# Reading a nanobody interface on the nitrite reductase small subunit NirD

The target is NirD, the small subunit of a bacterial nitrite reductase, an enzyme that converts nitrite to ammonia. The sequence modelled here may be only one domain of it.

Target sequence: MNAVVSESNDWLEIGKIEDIPKLGSRVVKRAEGDIAIFRNSDNEVFALLNRCPHKGGPLSEGIVYGKTVTCPMHNWCLGLNNGEAVAPDEGCTPTYPIKIEGEKVFLSLQQQNDCEAETE

The binder is a nanobody, a single antibody domain that reaches its target mainly through three loops, CDR1, CDR2 and CDR3.

Starting design: EVQLVESGGGLVQAGGSLRLFCAASGFTVSNYFMAWLRQAPGKRREWVALILIDGRTYYADSVKDRFTISRDNAKNTVSLQMNSLKPEDTAIYFCARLSSDERPLWGQGTQVTVSS

Computed backbone of the complex, before any changes:
Amino acid sequence: MNAVVSESNDWLEIGKIEDIPKLGSRVVKRAEGDIAIFRNSDNEVFALLNRCPHKGGPLSEGIVYGKTVTCPMHNWCLGLNNGEAVAPDEGCTPTYPIKIEGEKVFLSLQQQNDCEAETE
Amino acid sequence: EVQLVESGGGLVQAGGSLRLFCAASGFTVSNYFMAWLRQAPGKRREWVALILIDGRTYYADSVKDRFTISRDNAKNTVSLQMNSLKPEDTAIYFCARLSSDERPLWGQGTQVTVSS
Repeated sequence: MNAVVSESNDWLEIGKIEDIPKLGSRVVKRAEGDIAIFRNSDNEVFALLNRCPHKGGPLSEGIVYGKTVTCPMHNWCLGLNNGEAVAPDEGCTPTYPIKIEGEKVFLSLQQQNDCEAETE
Repeated sequence: EVQLVESGGGLVQAGGSLRLFCAASGFTVSNYFMAWLRQAPGKRREWVALILIDGRTYYADSVKDRFTISRDNAKNTVSLQMNSLKPEDTAIYFCARLSSDERPLWGQGTQVTVSS
């Protein structure tokens, strides 16, 4: 019996949902790696390491559609909810928890998925 | 065979208008997110307009209120009406099919040149 407790108590208020461009992103700068905060057409919000697993391009420059974002440098796309490349491509990028309370957006820096970021 | 073919590009003076067309074959445009993108010399490809499966449309800030994306399901085409064109709109324009289950599909592009 091995339960993984991934819940984080460290919620960082990063702004309001209206601060994130619809079909776009806002970047949280970090020494450990930037995090892109995406907002889709239905006002869902997602947080991913701002790095495409293929060659490290900034996902913040990709096209957001539904729960998917394109890689800006190549013909890959990734699921915003799980950080995984769409088949036939293989790879992933870290995702981070987002919590919305009213208009406020909170980010946890505790990685949610089991992805180890890779480069080609 | 699945294919996208853009047309309607050309040379136009600033303030002018152009209408681009994207003909799709091998799939139905209304079943996908369809987009127009552009790439100016020395720059990365940037999105311009998006039409959702349900028909809602969205635009990049730089083209909002000047460009209109639409689709014609009977002809299986997507179009981009471009008004009040500026020299900075000069680029190769690409039509794209986007989905959550497959890689993006791109056309070959059509050149738009806006002279001052």

Residues are numbered straight along each chain as shown, not by an antibody scheme.

The site on the target is mixed. Leu23, Ile63 and Tyr65 offer greasy or aromatic surface, Asp42, Glu61 and Asp89 carry negative charge, and Asn75, Val86 and Pro88 lie in loops at the edge. In the starting design, the binder's Phe33 and Leu98 rest on Tyr65, Tyr58 covers Lys22, Leu23 and Ser41, and Arg44, Arg56 and Arg103 form salt bridges with Glu61, Asp42 and Asp89.

Every structure and outcome below is computed, not measured, and a model's verdict on binding may not match what a laboratory would find. Each trial changes the template, the best design so far.

## Trial 1: F33R and S99F

What happens if Phe33 in CDR1 becomes Arg while Ser99 in CDR3 becomes Phe? The calculation strongly disfavors the pair, and the template stays as it was. Phe33 had rested on the target's Tyr65, and the backbone of Ser99 had hydrogen-bonded to the same residue. The model finds no reliable placement for the variant, so its new contacts cannot be read. Trading an aromatic ring for a charged chain beside Tyr65 may be part of the cost.

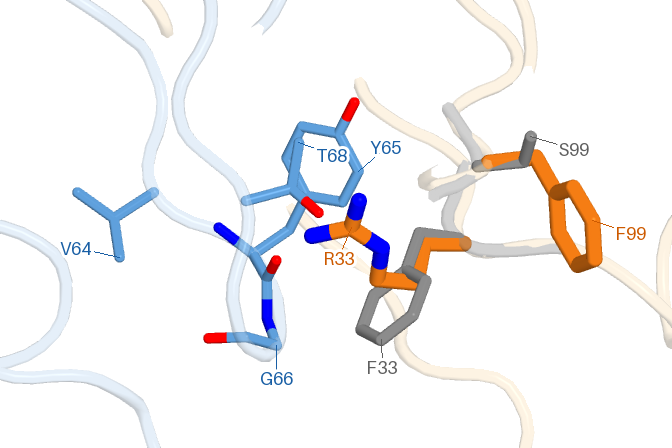
F33R and S99F laid onto the earlier pose, near Val64, Tyr65, Gly66 and Thr68 of the target (old side chains gray, new ones orange, target residues blue). Only one of the repeated predictions is pictured each time, with dashes for its possible hydrogen bonds; only those that persist from model to model count as bonds in the text.

## Trial 2: D101H and R103D

Two CDR3 residues change here: Asp101 to His and Arg103 to Asp. Does the swap help? It is a far poorer predicted binder, so the template is kept. Arg103 had lain against the target's Asn75 and Pro88 and paired with Asp89, while Asp101 made only slight contact with Val86 and Ala87. The variant's pose is too uncertain to interpret, but an acid at 103 would probably repel Asp89.

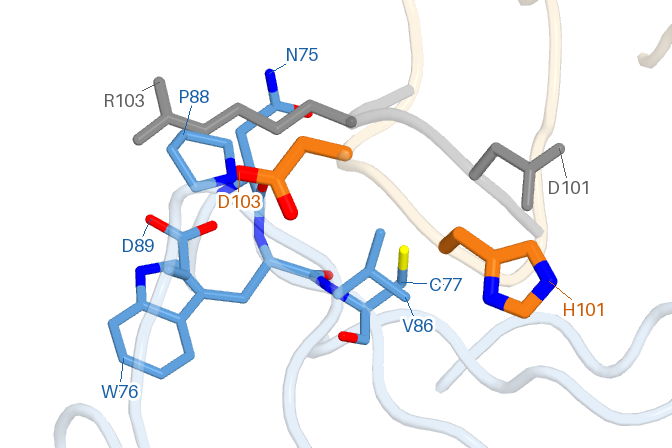
D101H and R103D laid onto the earlier pose, near Asn75, Trp76, Cys77, Val86, Pro88 and Asp89 of the target.

## Trial 3: L52D and D101T

What if Leu52 in CDR2 becomes Asp and Asp101 in CDR3 becomes Thr? The pair is favored by the calculation, and both mutations enter the template. Leu52 had only grazed the target's Ser41, and Asp52 holds no steady contact. Thr101 keeps the light touch on Val86 and Ala87 that Asp101 had. These contacts do not explain the gain, though a neutral residue may suit that nonpolar pair better than an acid.

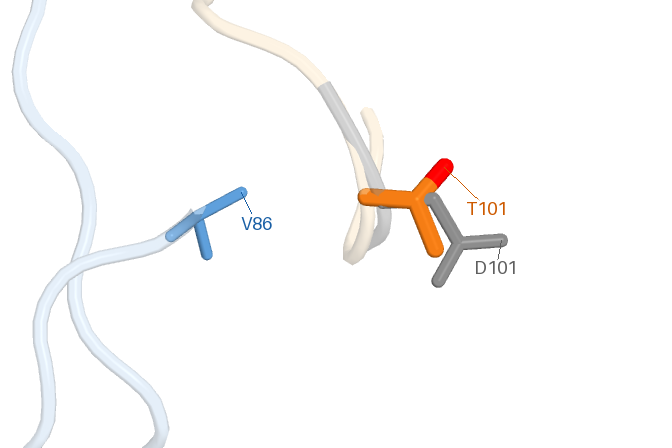
D101T beside Val86 of the target.

## Trial 4: F33Y and S100E

Phe33 in CDR1 gains a hydroxyl as Tyr, and Ser100 in CDR3 becomes Glu. Better or worse? The double mutant outperforms the template in silico and replaces it. Tyr33 still rests on the target's Tyr65. The visible change is at 100, where Ser had made only passing contact: the Glu side chain lies against Tyr65 and Gly66 and hydrogen-bonds to Thr68 and to the backbone of Lys67. A longer, polar side chain plausibly suits this polar edge, but the trial does not separate the two mutations.

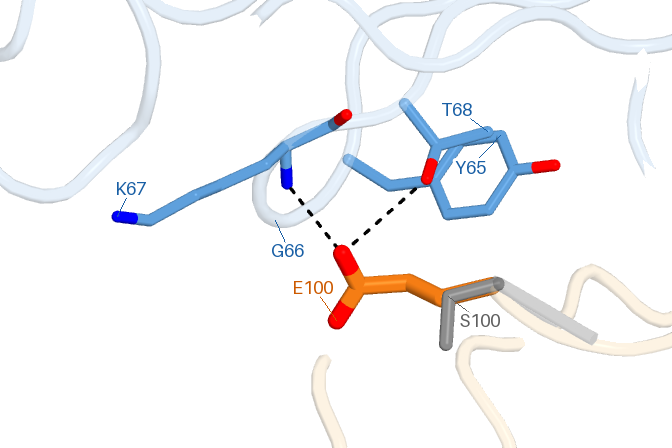
S100E beside Tyr65, Gly66, Lys67 and Thr68 of the target.

## Trial 5: L50F, S99D and T101Y

Can larger side chains at 50 in CDR2 and 101 in CDR3, along with an acid at 99, improve the design? The predicted effect is strongly negative, and the template is unchanged. Phe50 keeps Leu50's contact with the target's Leu23 and adds Tyr65. Asp99 retains the backbone hydrogen bond to Tyr65, and Tyr101 touches Val86 and Ala87 as lightly as Thr did. Glu100, however, loses its hydrogen bond to Thr68, perhaps because a second acid now sits next to it.

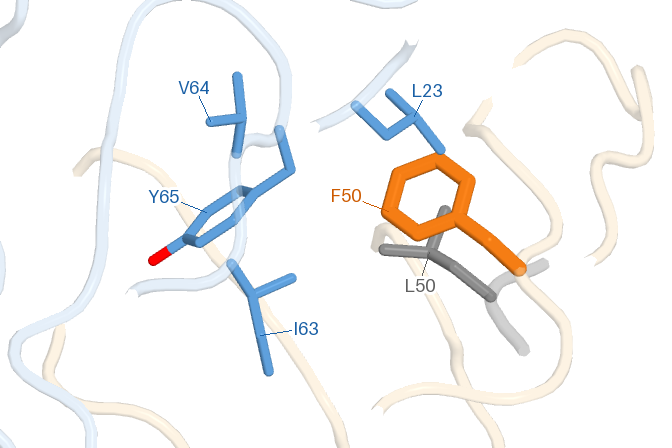
L50F beside Leu23, Ile63, Val64 and Tyr65 of the target.

## Trial 6: E100K and R103P

What if the charge at 100 is reversed with Lys and the charge at 103 removed with Pro, both in CDR3? The result is disfavored by a wide margin, and the template stands. Glu100 had bonded to the target's Thr68 and the Lys67 backbone, and Arg103 had paired with Asp89. No trustworthy pose emerges for the variant. Pro cannot supply the positive charge that faced Asp89, which probably contributes.

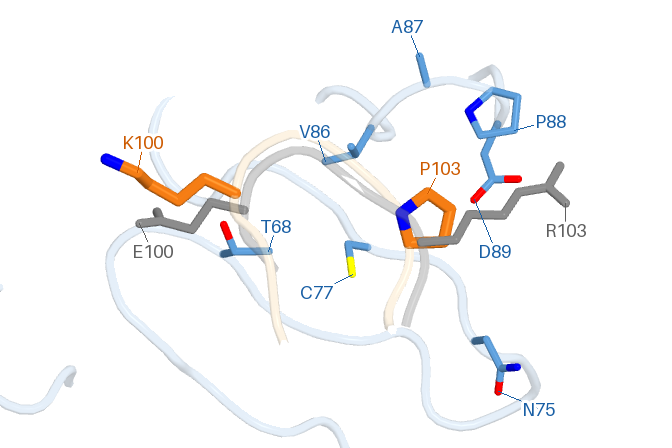
E100K and R103P near Thr68, Asn75, Cys77, Val86, Ala87, Pro88 and Asp89 of the target.

## Trial 7: L98M, E102L and R103Y

Three neighbors in CDR3 change together: Leu98 to Met, Glu102 to Leu and Arg103 to Tyr. How does the set fare? It underperforms badly in silico and is not carried forward. Met98 keeps the target's Tyr65 but gives up Ile63, and Leu102 loses even the faint touch Glu102 had on Cys77 and Val86. Tyr103 still covers Pro88 and Asp89 but, being neutral, cannot form the salt bridge, a likely part of the loss.

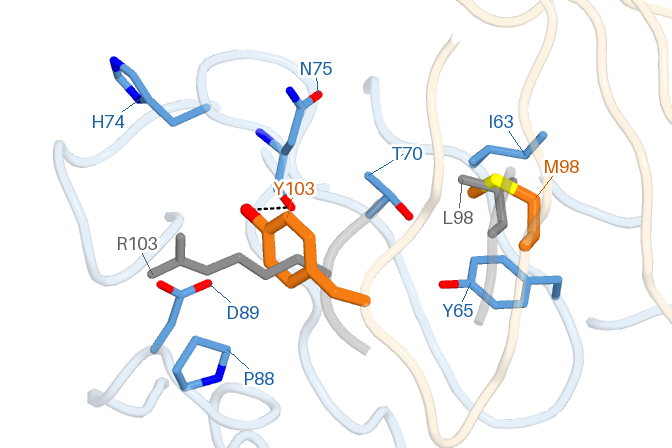
L98M and R103Y near Ile63, Tyr65, Thr70, His74, Asn75, Pro88 and Asp89 of the target.

## Trial 8: I53P, T57I and Y58F

In CDR2, Ile53 becomes Pro, Thr57 becomes Ile and Tyr58 becomes Phe. Does the loop gain? Yes, this is a better predicted binder, and all three mutations join the template. Residues 53 and 57 have no steady contact with the target before or after. Phe58 covers Lys22, Leu23 and Ser41 just as Tyr58 did, so the hydroxyl appears dispensable there. The contacts do not show where the gain comes from.

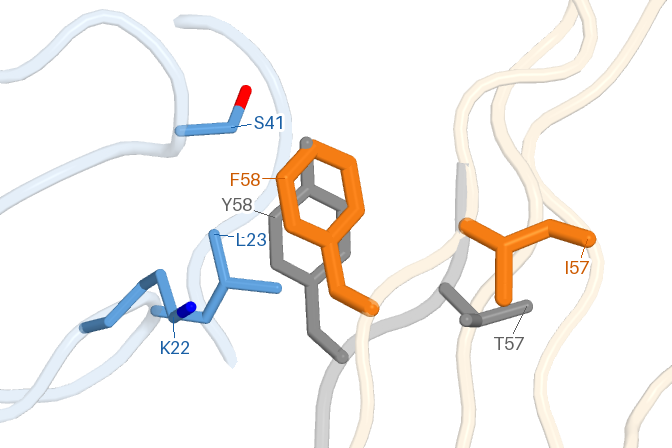
T57I and Y58F near Lys22, Leu23 and Ser41 of the target.

## Trial 9: L50M, S99F and P104A

What if Leu50 in CDR2 becomes Met, while Ser99 and Pro104 in CDR3 become Phe and Ala? The calculation disfavors the combination heavily, leaving the template in place. Met50 keeps the target's Leu23 and adds Tyr65, and Phe99 preserves the backbone hydrogen bond to Tyr65. Ala104 only skims Cys77, where Pro104 had rested firmly; its smaller side chain may be why. Elsewhere, Trp47 loses Ile63 and Glu100 loses its bond to Thr68.

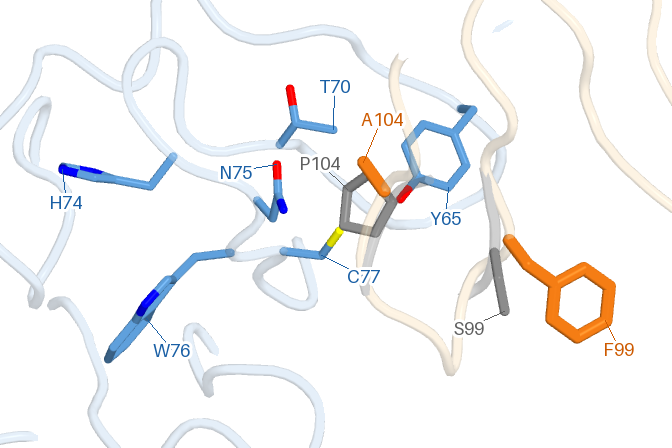
S99F and P104A near Tyr65, Thr70, His74, Asn75, Trp76 and Cys77 of the target.

## Trial 10: R56S and R103Y

Is Arg needed at 56 in CDR2 and 103 in CDR3, or will Ser and Tyr do? The double mutant is a much poorer predicted binder, and the template remains. Ser56 has no steady contact, so the salt bridge with the target's Asp42 is gone. Tyr103 reaches Asn75, Pro88 and Asp89 and even hydrogen-bonds to Asp89. That apparently does not make up for two lost positive charges facing acids.

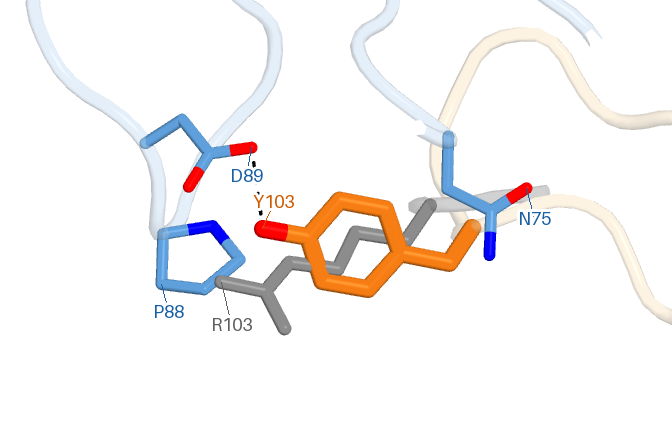
R103Y beside Asn75, Pro88 and Asp89 of the target.

## Trial 11: S99E and P104H

In CDR3, Ser99 becomes Glu and Pro104 becomes His. Do more polar side chains pay off? The predicted effect is negative, and large, so neither is kept. His104 gains hydrogen bonds to the target's Tyr65 and Thr70 and stays on Cys77, and Glu99 keeps the backbone bond to Tyr65. But Glu100 loses Gly66 and its bonds to Thr68 and the Lys67 backbone. Repulsion between neighboring acids at 99 and 100 could be responsible.

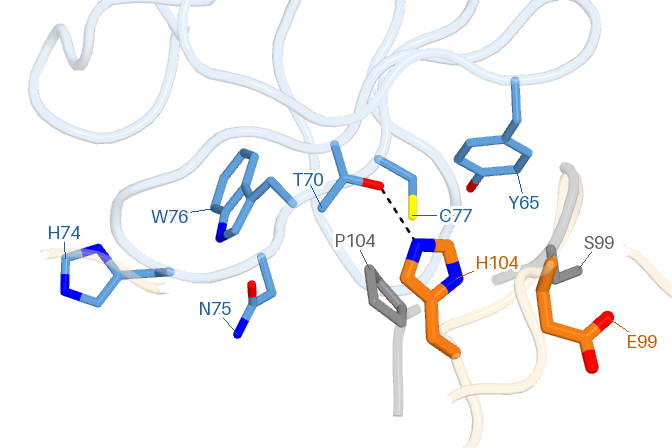
S99E and P104H near Tyr65, Thr70, His74, Asn75, Trp76 and Cys77 of the target.

## Trial 12: L50G and F58Y

What follows if Leu50 in CDR2 is cut back to Gly and Phe58 returns to Tyr? The pair falls far short of the template in silico, and the template holds. Gly50 has no side chain to set against the target's Leu23, a probable cost. Tyr58 keeps Leu23 and Ser41 but not Lys22. Changes also spread to CDR3: Leu98 shifts from Tyr65 to Ile63, and the backbone bond from Ser99 to Tyr65 disappears.

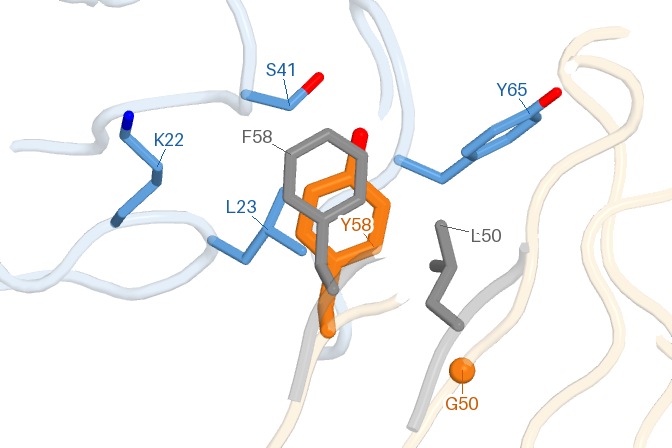
L50G and F58Y near Lys22, Leu23, Ser41 and Tyr65 of the target.

## Trial 13: L98M and R103L

Suppose Leu98 becomes Met and Arg103 becomes Leu, both in CDR3. Does greasier contact compensate for charge? Not according to the model, which rates the variant far below the template, so nothing changes. Met98 stays on the target's Tyr65, and Leu103 rests on Cys77 and Pro88. New contacts with Pro72 and Thr70 appear nearby, yet Asp89 is left without its charged partner, which may outweigh them.

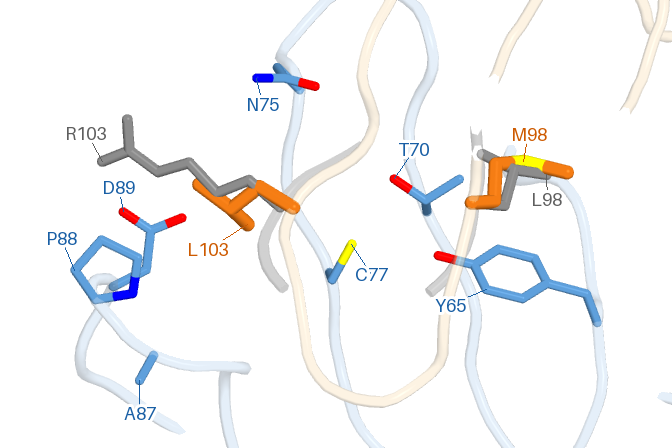
L98M and R103L near Tyr65, Thr70, Asn75, Cys77, Ala87, Pro88 and Asp89 of the target.

## Trial 14: Y33R and E102T

What if Tyr33 in CDR1 becomes Arg and Glu102 in CDR3 becomes Thr? This variant is strongly disfavored by the calculation, and the template is retained. Arg33 still lies on the target's Tyr65, and Thr102 makes about the same slight contact as Glu102. The losses are in CDR3, where Ser99's backbone bond to Tyr65 and Glu100's bond to Thr68 both vanish. Losing the aromatic ring at 33 may matter more than the surviving contact suggests.

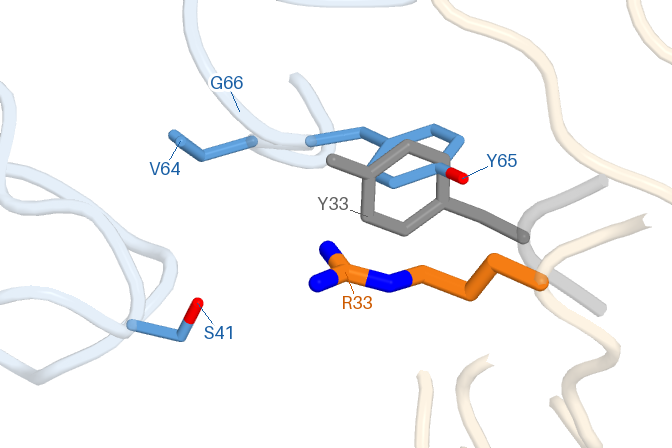
Y33R near Ser41, Val64, Tyr65 and Gly66 of the target.

## Trial 15: Y33R and R103T

Here Tyr33 in CDR1 becomes Arg, and Arg103 in CDR3 becomes Thr. Can a positive charge at one position stand in for the other? The outcome is a far poorer predicted binder, and the template stays. Arg33 holds the target's Tyr65 and hydrogen-bonds to the Val64 backbone, but Thr103, short and neutral, only brushes Pro88 and Asp89. The salt bridge from Arg56 to Asp42 is lost too. Fewer charge pairs with the target's acids is a reasonable explanation.

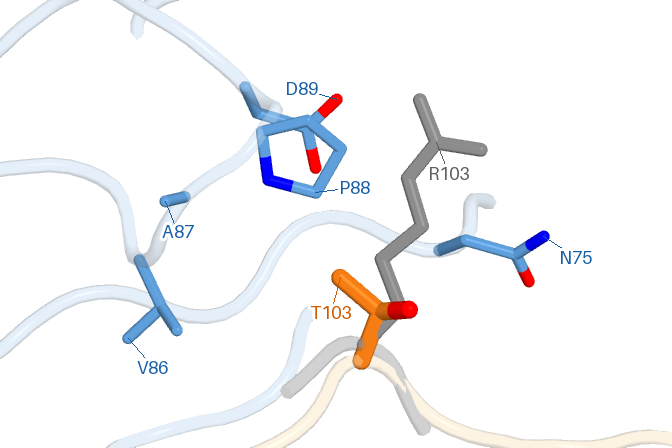
R103T near Asn75, Val86, Ala87, Pro88 and Asp89 of the target.

## Trial 16: L98F and S99D

What do a larger, aromatic Phe at 98 and an acidic Asp at 99 do in CDR3? The pair underperforms in silico, plainly though not drastically, and the template is kept. Phe98 touches more of the target than Leu98 did, adding Ile63 and Thr70 to Tyr65. Asp99 loses the backbone hydrogen bond to Tyr65 and merely grazes it. That loss may count against the variant, but the contacts alone do not settle the matter.

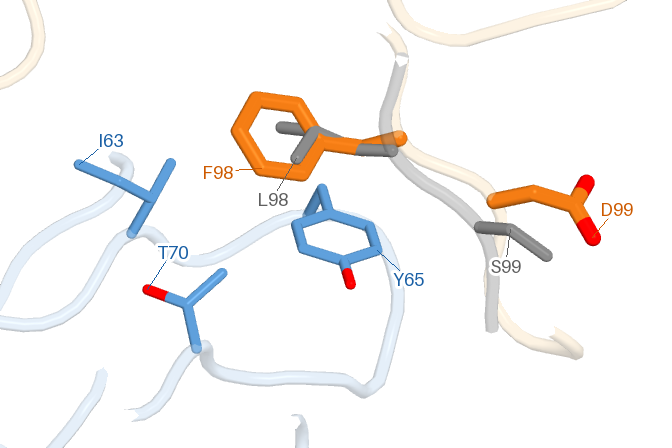
L98F and S99D near Ile63, Tyr65 and Thr70 of the target.

## Trial 17: Y33V and T101S

Finally, what if Tyr33 in CDR1 becomes Val and Thr101 in CDR3 becomes Ser? The predicted effect is strongly negative, so the template is unchanged. Val33 still meets the target's Tyr65, and Ser101 touches Val86 and Ala87 as faintly as Thr101. Around them, however, Leu98 and Glu100 come off Tyr65, and Ser99's backbone bond to it is lost. A small aliphatic side chain may be a weak substitute for an aromatic one here.

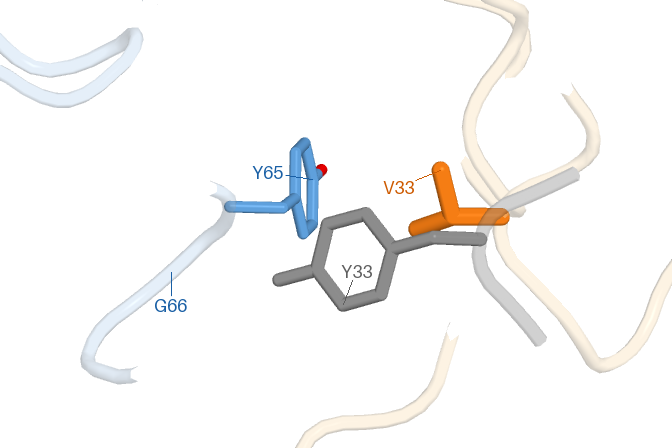
Y33V beside Tyr65 and Gly66 of the target.

## The resulting design

The best design is the template left by Trial 8, carrying F33Y, L52D, I53P, T57I, Y58F, S100E and D101T. It is a far better predicted binder than the starting design, and its modelled interface is confident.

Final design: EVQLVESGGGLVQAGGSLRLFCAASGFTVSNYYMAWLRQAPGKRREWVALIDPDGRIFYADSVKDRFTISRDNAKNTVSLQMNSLKPEDTAIYFCARLSETERPLWGQGTQVTVSS

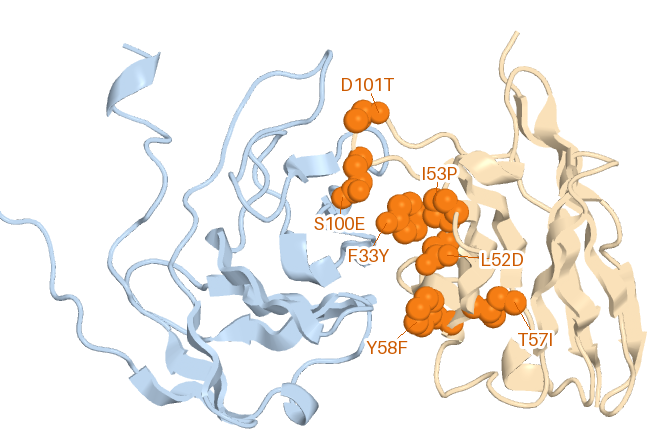
The whole final complex, target pale blue and binder pale orange, with the side chains that differ from the start as orange spheres.

## What this target wants from a binder

Every trial combined mutations, so these lessons describe what the predictions favor, not proven effects of single residues.

The predictions favor positive charge opposite the target's acids. Arg103, facing Asp89, is the clearest case: Asp, Pro, Tyr, Leu and Thr all appear there only in strongly disfavored variants. Arg56 plays the same part for Asp42, though its replacement was tried only alongside R103Y. Arg44, paired with Glu61, was never varied.

Around Tyr65, they favor an aromatic residue at 33; Arg and Val appear there only in losing combinations. Leu is the safer choice at 98 and 50, since Met and Phe at either position, and Gly at 50, bring no predicted gain even where contacts increase. Ser99 works through its backbone, and Phe, Asp and Glu there all accompany losses, so a small, neutral side chain seems wise.

At 100, Glu suits the polar edge formed by Thr68 and the Lys67 backbone; Lys appears only in a losing pair. An aromatic residue at 58 covers Lys22, Leu23 and Ser41, but whether Phe truly beats Tyr is unresolved. Pro104 is best kept, as Ala and His both came with losses.

Positions 52, 53 and 57 lack steady contact in the final design, so their share in the gains remains open. The broader caution is that added contacts do not guarantee a better prediction: several variants touched more of the target and still fell behind, often after losing a charge pair or a hydrogen bond.